# Minibinder mutants against a bacterial ribonuclease P protein

The target was the protein component of bacterial ribonuclease P.

Target sequence: MKRRFRLRHRSDFERVRRAGKTIPHPLVLFVVAPNSLDTVRIGVVAGRVVGSAVQRNRAKRWLRACLQEFLPALPPGWDVVAFARRPIIEAGFWKTRAAVEESLKRAGLLPVNGKYERRLSE

Starting binder: QDEDEDSEEEQDTPNSLFLSIFFKVVAKMLKSKGKLKELAEFKKKISAVDKKDYWKLGTIAEDYFEIAAQ

The predicted pose of the binder on its target:
Amino acid sequence: MKRRFRLRHRSDFERVRRAGKTIPHPLVLFVVAPNSLDTVRIGVVAGRVVGSAVQRNRAKRWLRACLQEFLPALPPGWDVVAFARRPIIEAGFWKTRAAVEESLKRAGLLPVNGKYERRLSE
Amino acid sequence: QDEDEDSEEEQDTPNSLFLSIFFKVVAKMLKSKGKLKELAEFKKKISAVDKKDYWKLGTIAEDYFEIAAQ
């Protein structure tokens, strides 16, 4: 993922933690917050709650790959932090991708099928 | 102890960042599902564990997430 799309500074992670909208999922935990920039910034976090160093690094690589795929569809002006949860280790790449896509849709950051839930209820 | 997680470098930041959010998620889910007994148990269990024991805190939070998701 290119440098301009990476959330890097501790203060930005803390701001997103305090002010962001949390989107829970069994495999991941997304937190999204507006920024004042003309770009989207992505942070990926896998702490010791997830597993060994090898497992954490694998989870981070999966999440970065999924977010890289969706990156062209994401609107500017948002900071997105994706936390790996422990069950991701046994889920594999494709279930991780489904979790990322669902989380981005629930955050309002992916426009695909954004209308289907209104159509369904009506 | 007076361990200042806000004065620590990046070593604790990924874990404390995640857990501070995830504890609130689990608590909110238990409350919204009317599982108030489990909510009280959850709060008691996480307060009894060393705040830097990230594996144990994570285990408790994941267990109660599963309970809240039922």

All structures and verdicts on binding here are computed predictions, with no experiment to back them.

## W55E

Binder W55, in helix 3, lay against target V49 and R86 and hydrogen-bonded to R86 through its backbone. Replacing it with glutamate was predicted to be harmful. E55 only grazed target R48, and binder L19 lost target V49, although binder V25 and E62 picked up target T22 and R86, respectively. Despite the nearby arginines, this position probably needed nonpolar surface more than a negative charge.

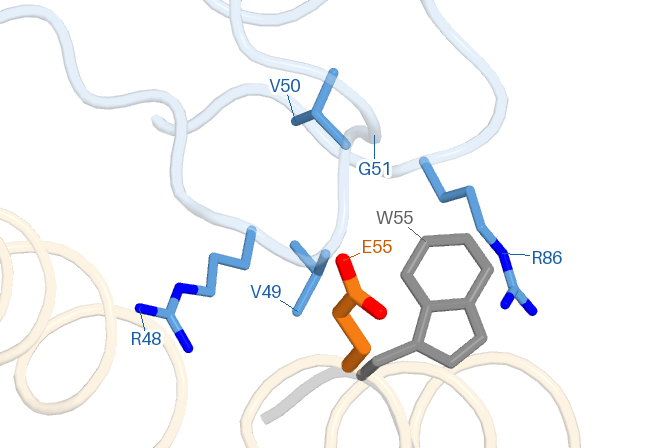
W55E beside target R48, V49 and R86, with the old side chain gray, the new one orange and target residues blue. In every panel, a dashed line is a polar contact in that particular model; the description keeps to bonds found in a majority of the models.

## T59S and F65Y

Further along helix 3, binder T59 hydrogen-bonded to target R86, and binder F65 rested on target R85. The mutant with serine and tyrosine at these positions was a far poorer predicted binder than the start. It could not be placed reliably on the target, so neither the lost methyl group nor the added hydroxyl could be singled out.

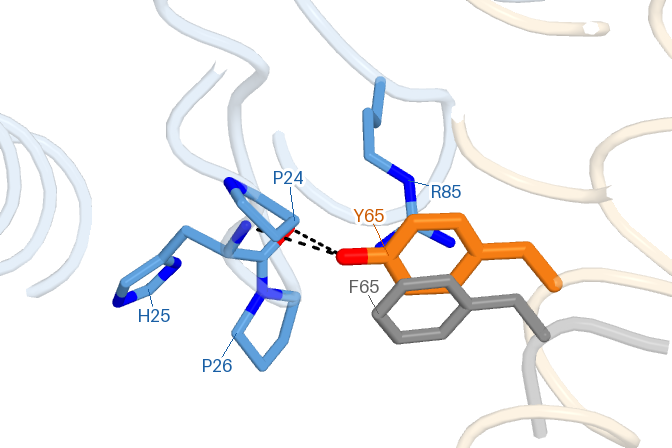
F65Y with target P24, H25, P26 and R85.

## E8R and N15M

In helix 1, binder E8 had no consistent partner, while N15 sat against target G47 and R48 and hydrogen-bonded to the R48 backbone. Together, E8R and N15M were predicted to be very harmful. No dependable complex emerged. Methionine cannot reproduce the amide's hydrogen bond, and arginine brings positive charge toward an already basic target, so either could have contributed.

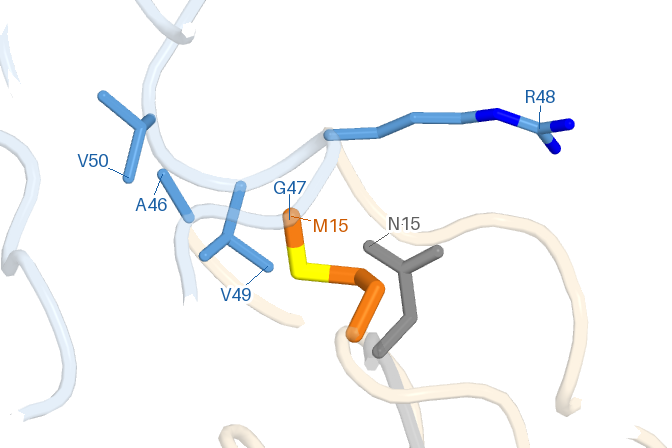
N15M overlaid on the earlier design's pose, near target G47, R48 and V49.

## T59N

This mutant changed only binder T59, the hydrogen-bond partner of target R86, to asparagine. Predicted binding was much poorer than for the start. Yet N59 still hydrogen-bonded to R86, and binder V25 gained contact with target T22. The contacts did not explain the drop.

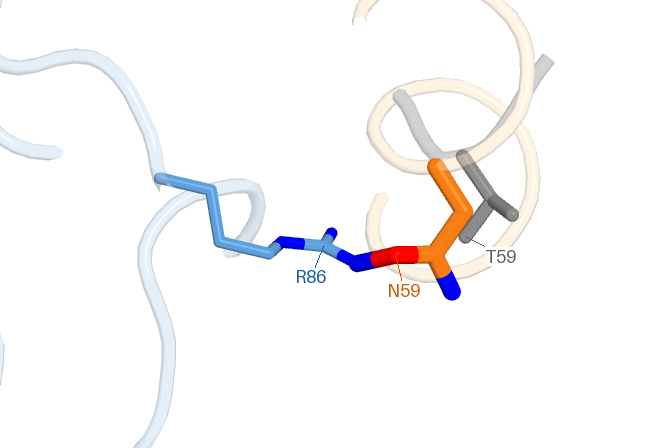
T59N next to target R86.

## F65Q

Glutamine replaced binder F65, whose ring had lain against target R85. The mutation was predicted to be strongly harmful, and it left the binder's placement uncertain. An aromatic ring offers arginine a broad, flat face, which a flexible polar amide probably could not match.

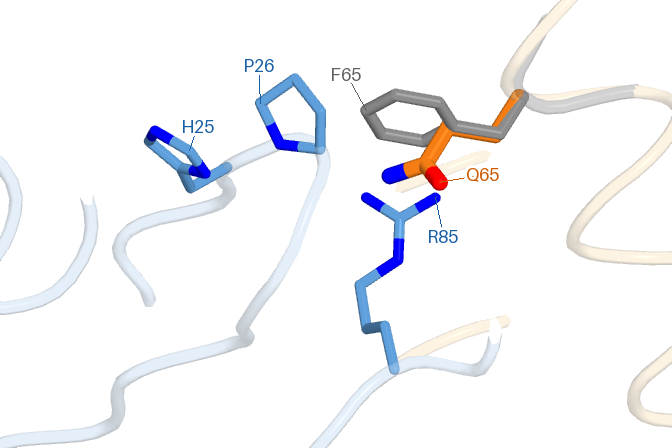
F65Q superimposed on the earlier pose, with target H25, P26 and R85.

## W55D and T59S

Binder W55, which touched target V49 and R86, became aspartate, while T59, which hydrogen-bonded to target R86, became serine. The result was a much poorer predicted binder than the start. D55 met target R48, and S59 only brushed target V49 and R86. The binder shifted: its L17 left target F83, and its F18 traded target L29 and V49 for V45. Shrinking both side chains may have removed support that held helix 1 in place.

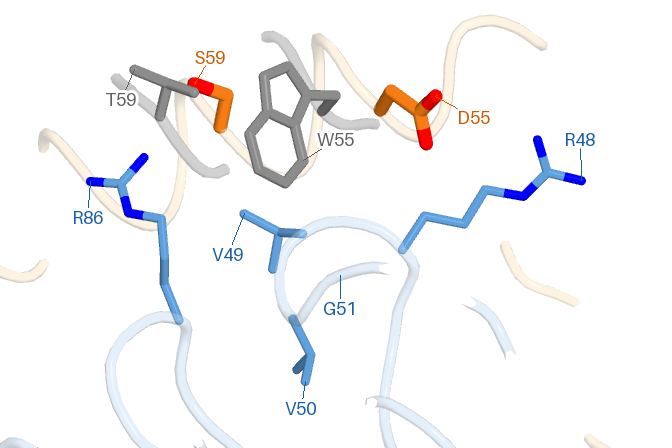
W55D and T59S near target R48, V49 and R86.

## G58Y

Binder G58, in helix 3, made only marginal contact with target V49 and R86. Tyrosine here was predicted to be very harmful, and no trustworthy bound arrangement was found. The helix likely passed too close to the target to leave room for a large ring.

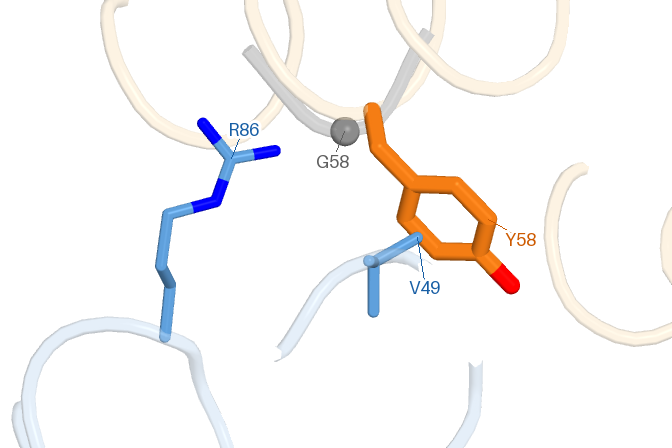
G58Y laid onto the earlier pose, beside target V49 and R86.

## L17S and W55E

Binder L17 nestled against target F13, R17 and F83. Its mutation to serine was paired with glutamate in place of binder W55, the neighbor of target V49 and R86. This mutant was a far poorer predicted binder than the start and had no reliable placement. W55E alone had done less damage, which suggested that taking leucine away from the target's aromatic patch carried its own cost.

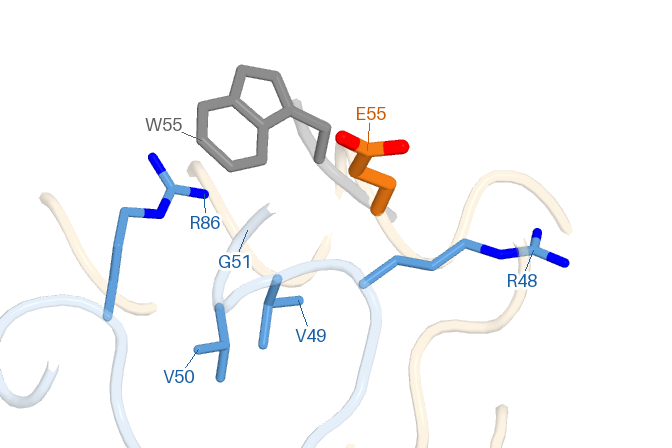
W55E from the double mutant, overlaid on the earlier pose near target R48, V49 and R86.

## W55L

Leucine next took the place of binder W55 beside target V49 and R86. It was predicted to be helpful, and this mutant became the best design so far, the base for the mutants that followed.

L55 leaned on target R48. Binder E62, already salt-bridged to target R85, settled against R85 and R86 and hydrogen-bonded to the R86 backbone. In exchange, binder L19 lost target V49, and binder T59 lost its bond to target R86. A smaller but still nonpolar side chain may have let helix 3 sit better against this arginine-bearing loop.

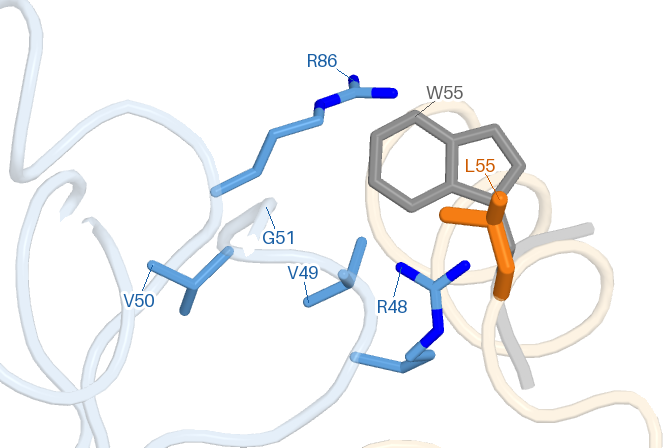
W55L with target R48, V49 and R86.

## S20N

Binder S20, in helix 1, just skimmed target R17. With asparagine there, the mutant was a poorer predicted binder than the W55L design. N20 found no lasting partner, and the binder moved. Its P14 gained target F13 and V45, but its N15 lost the bond to the target R48 backbone, and its L17 and F18 lost target F83 and R85, respectively. The larger side chain perhaps fitted badly beside R17.

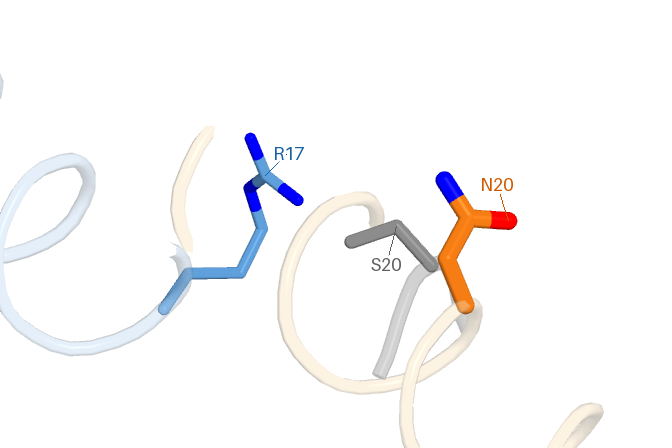
S20N beside target R17.

## L55R

Binder L55, in contact with target R48, was changed to arginine. This was predicted to be highly harmful relative to the best design so far. R55 hardly reached R48, plausibly because the positive charges repelled each other. With the earlier acidic mutants, this suggested that neither charge suited position 55.

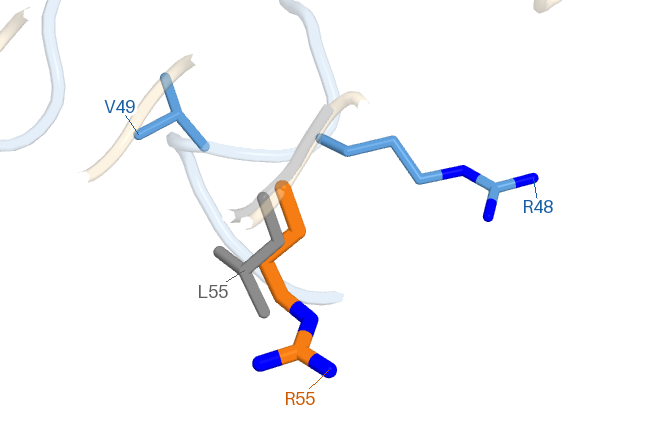
L55R near target R48 and V49.

## L17F and L55I

Binder L17, against target F13, R17 and F83, became phenylalanine, and binder L55, against target R48, became isoleucine. The pair was predicted to be harmful. Both new residues kept the same partners, so the contacts offered no explanation. A bulkier ring or a branch nearer the backbone might have fitted less well, but the mutations were not tested separately.

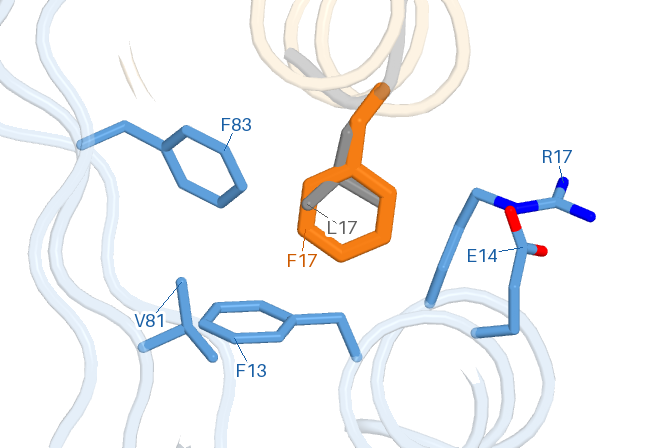
L17F among target F13, R17 and F83.

## F65D

In the best design so far, binder F65 touched target P24 as well as R85. Aspartate in its place gave a far poorer predicted binder, whose position on the target could not be settled. Although a salt bridge with R85 was chemically possible, the ring's contact with proline and arginine apparently mattered more, in line with F65Q.

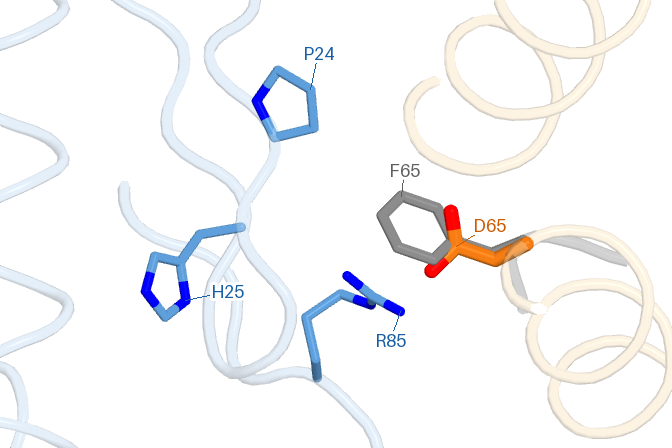
F65D placed on the earlier pose, with target P24, H25 and R85.

## D6Y and F18M

Binder D6, in a loop, had no regular target contact, whereas F18 lay among target L29, F83 and R85. Mutating them to tyrosine and methionine was predicted to be very harmful. Y6 remained unengaged, and M18 met target V45, G47 and F83 in a shifted complex. Binder N15 lost its hydrogen bond, and binder L17 left target F83. Losing the ring may have driven the shift, though D6Y could not be ruled out.

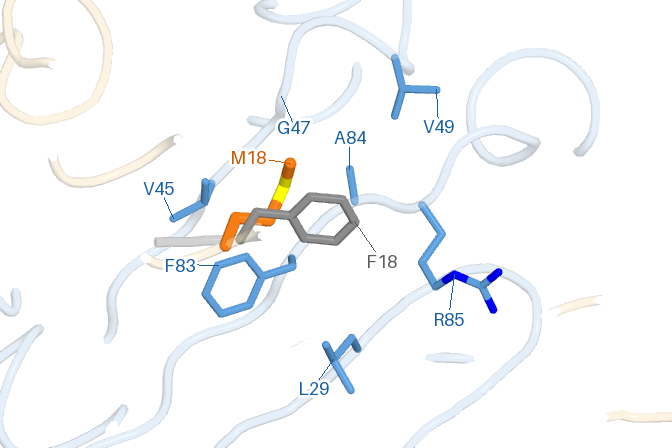
F18M with target L29, V45, G47, F83 and R85.

## N15E and E62W

Binder N15 hydrogen-bonded to the target R48 backbone, while binder E62 formed a salt bridge with target R85 and bonded to the R86 backbone. With glutamate at 15 and tryptophan at 62, predicted binding fell far below the best design so far. No convincing complex was obtained. Tryptophan cannot form a salt bridge, and charged glutamate cannot donate a hydrogen bond, so either polar anchor may have failed.

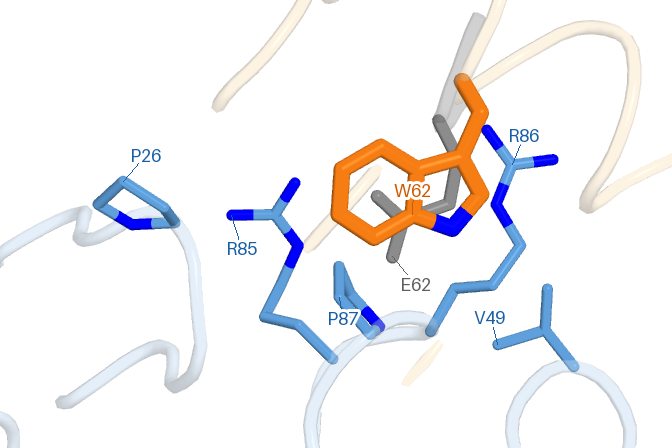
E62W overlaid on the earlier pose, near target R85 and R86.

## E9T and F18I

Threonine replaced binder E9, which had no stable partner, and isoleucine replaced F18, which touched target L29, F83 and R85. The combination was predicted to be harmless, about level with the W55L design, and was not carried forward.

T9 grazed target R6, and I18 met target V45 and F83. The binder shifted, losing the N15 hydrogen bond and L17's contacts with target R17 and F83. Fresh contacts from binder T13, V25 and M29 to target V45, L29 and P24, respectively, may have compensated. A ring at 18 was thus not indispensable.

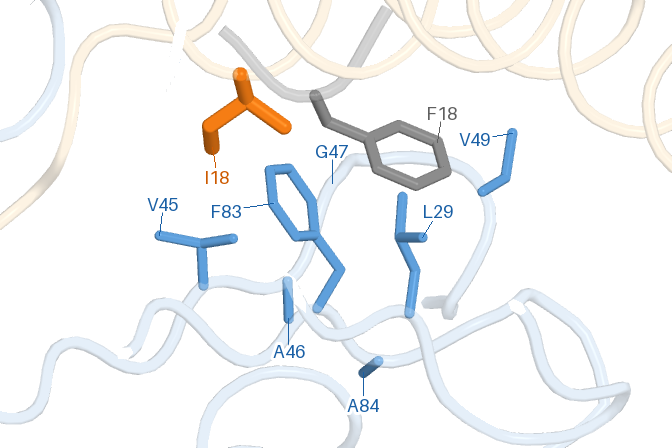
F18I beside target L29, V45 and F83.

## T13F

Binder T13, in helix 1, made only glancing contact with target R10. Phenylalanine there yielded a better predicted binder, and T13F joined W55L in the best design so far. The new ring lay against target R10 and the target's own F13. It probably extended the nonpolar patch already occupied by binder L17.

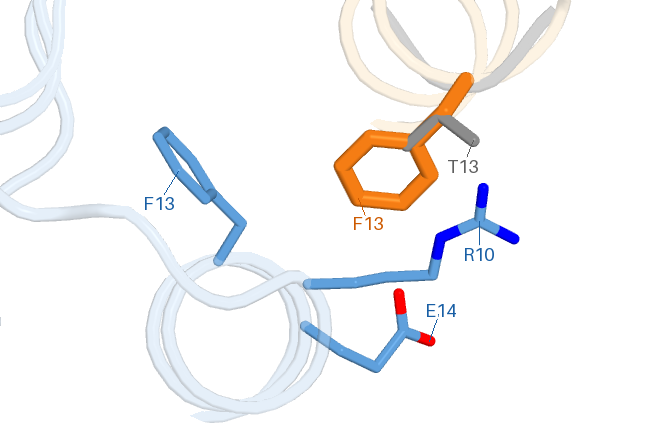
Binder T13F with target R10, F13 and E14.

## T59I

By now, binder T59 only brushed target V49 and R86. Changing it to isoleucine was predicted to be harmful. I59 engaged those residues no more closely, and the binder shifted. Its F13 left target R10 for V16, V45 and V81, while its N15 lost target G47 and the bond to the R48 backbone. The extra nonpolar bulk seemed to gain nothing locally while unsettling helix 1.

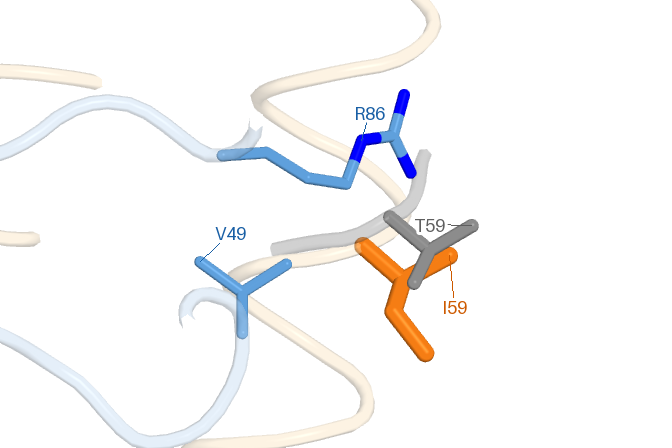
T59I near target V49 and R86.

## P14A and T59N

Binder P14, lightly touching target V45, became alanine, and binder T59, lightly touching target V49 and R86, became asparagine. The pair was predicted to be helpful, and both mutations were kept.

A14 still only grazed V45, while N59 hydrogen-bonded to R86. Alanine may have steadied helix 1, and asparagine may have restored the link lost with W55L. However, T59N had been predicted to be very harmful in the starting design despite making the same bond. Any benefit from it probably depended on the surrounding mutations, and its share could not be separated from that of P14A.

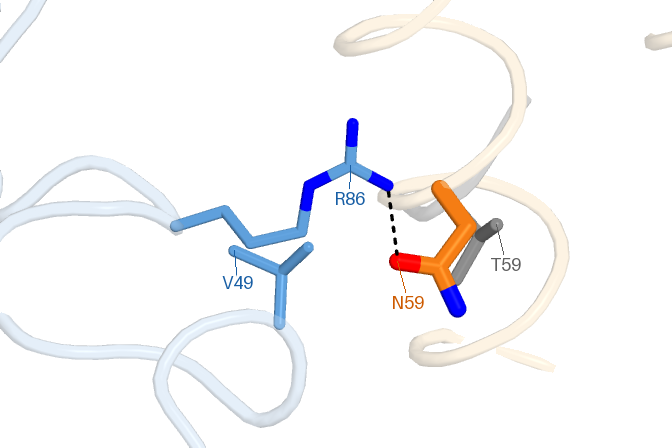
T59N with target V49 and R86.

## T13F, P14A, W55L and T59N together

The best design overall carried these four mutations. It was a far better predicted binder than the start, with a confidently modelled interface.

Final binder: QDEDEDSEEEQDFANSLFLSIFFKVVAKMLKSKGKLKELAEFKKKISAVDKKDYLKLGNIAEDYFEIAAQ

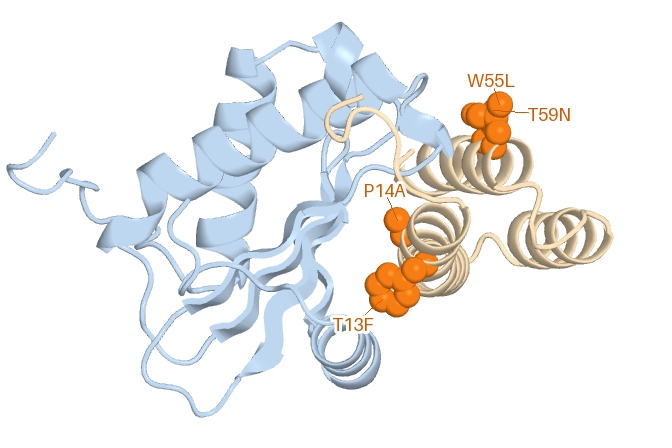
The whole final complex, with the target pale blue, the binder pale orange and side chains that differ from the start as orange spheres.

## What this target wants from a binder

The predictions favored a nonpolar face on binder helix 1. Its F13 and L17 covered the area around target F13, its L17, F18 and I21 surrounded target F83, and its F22 and V25 reached target L29 and P24, respectively. Binder N15 added an amide bonded to the target R48 backbone.

On helix 3, they favored leucine at 55 against target R48 and phenylalanine at 65 against target P24 and R85. Acidic residues suited particular spots: in the final model, binder E62 paired with target R85, binder D63 and E66 with target R86, and binder D6 with target K60. Position 59 favored a hydrogen-bonding side chain, threonine or asparagine depending on the rest of the sequence.

The predictions argued against charge at binder position 55, polar replacements at 17 or 65, a bulky residue at 58 and asparagine at 20. Even on this arginine-rich surface, the nonpolar side chains at 55 and 65 were predicted to bind better than acidic ones.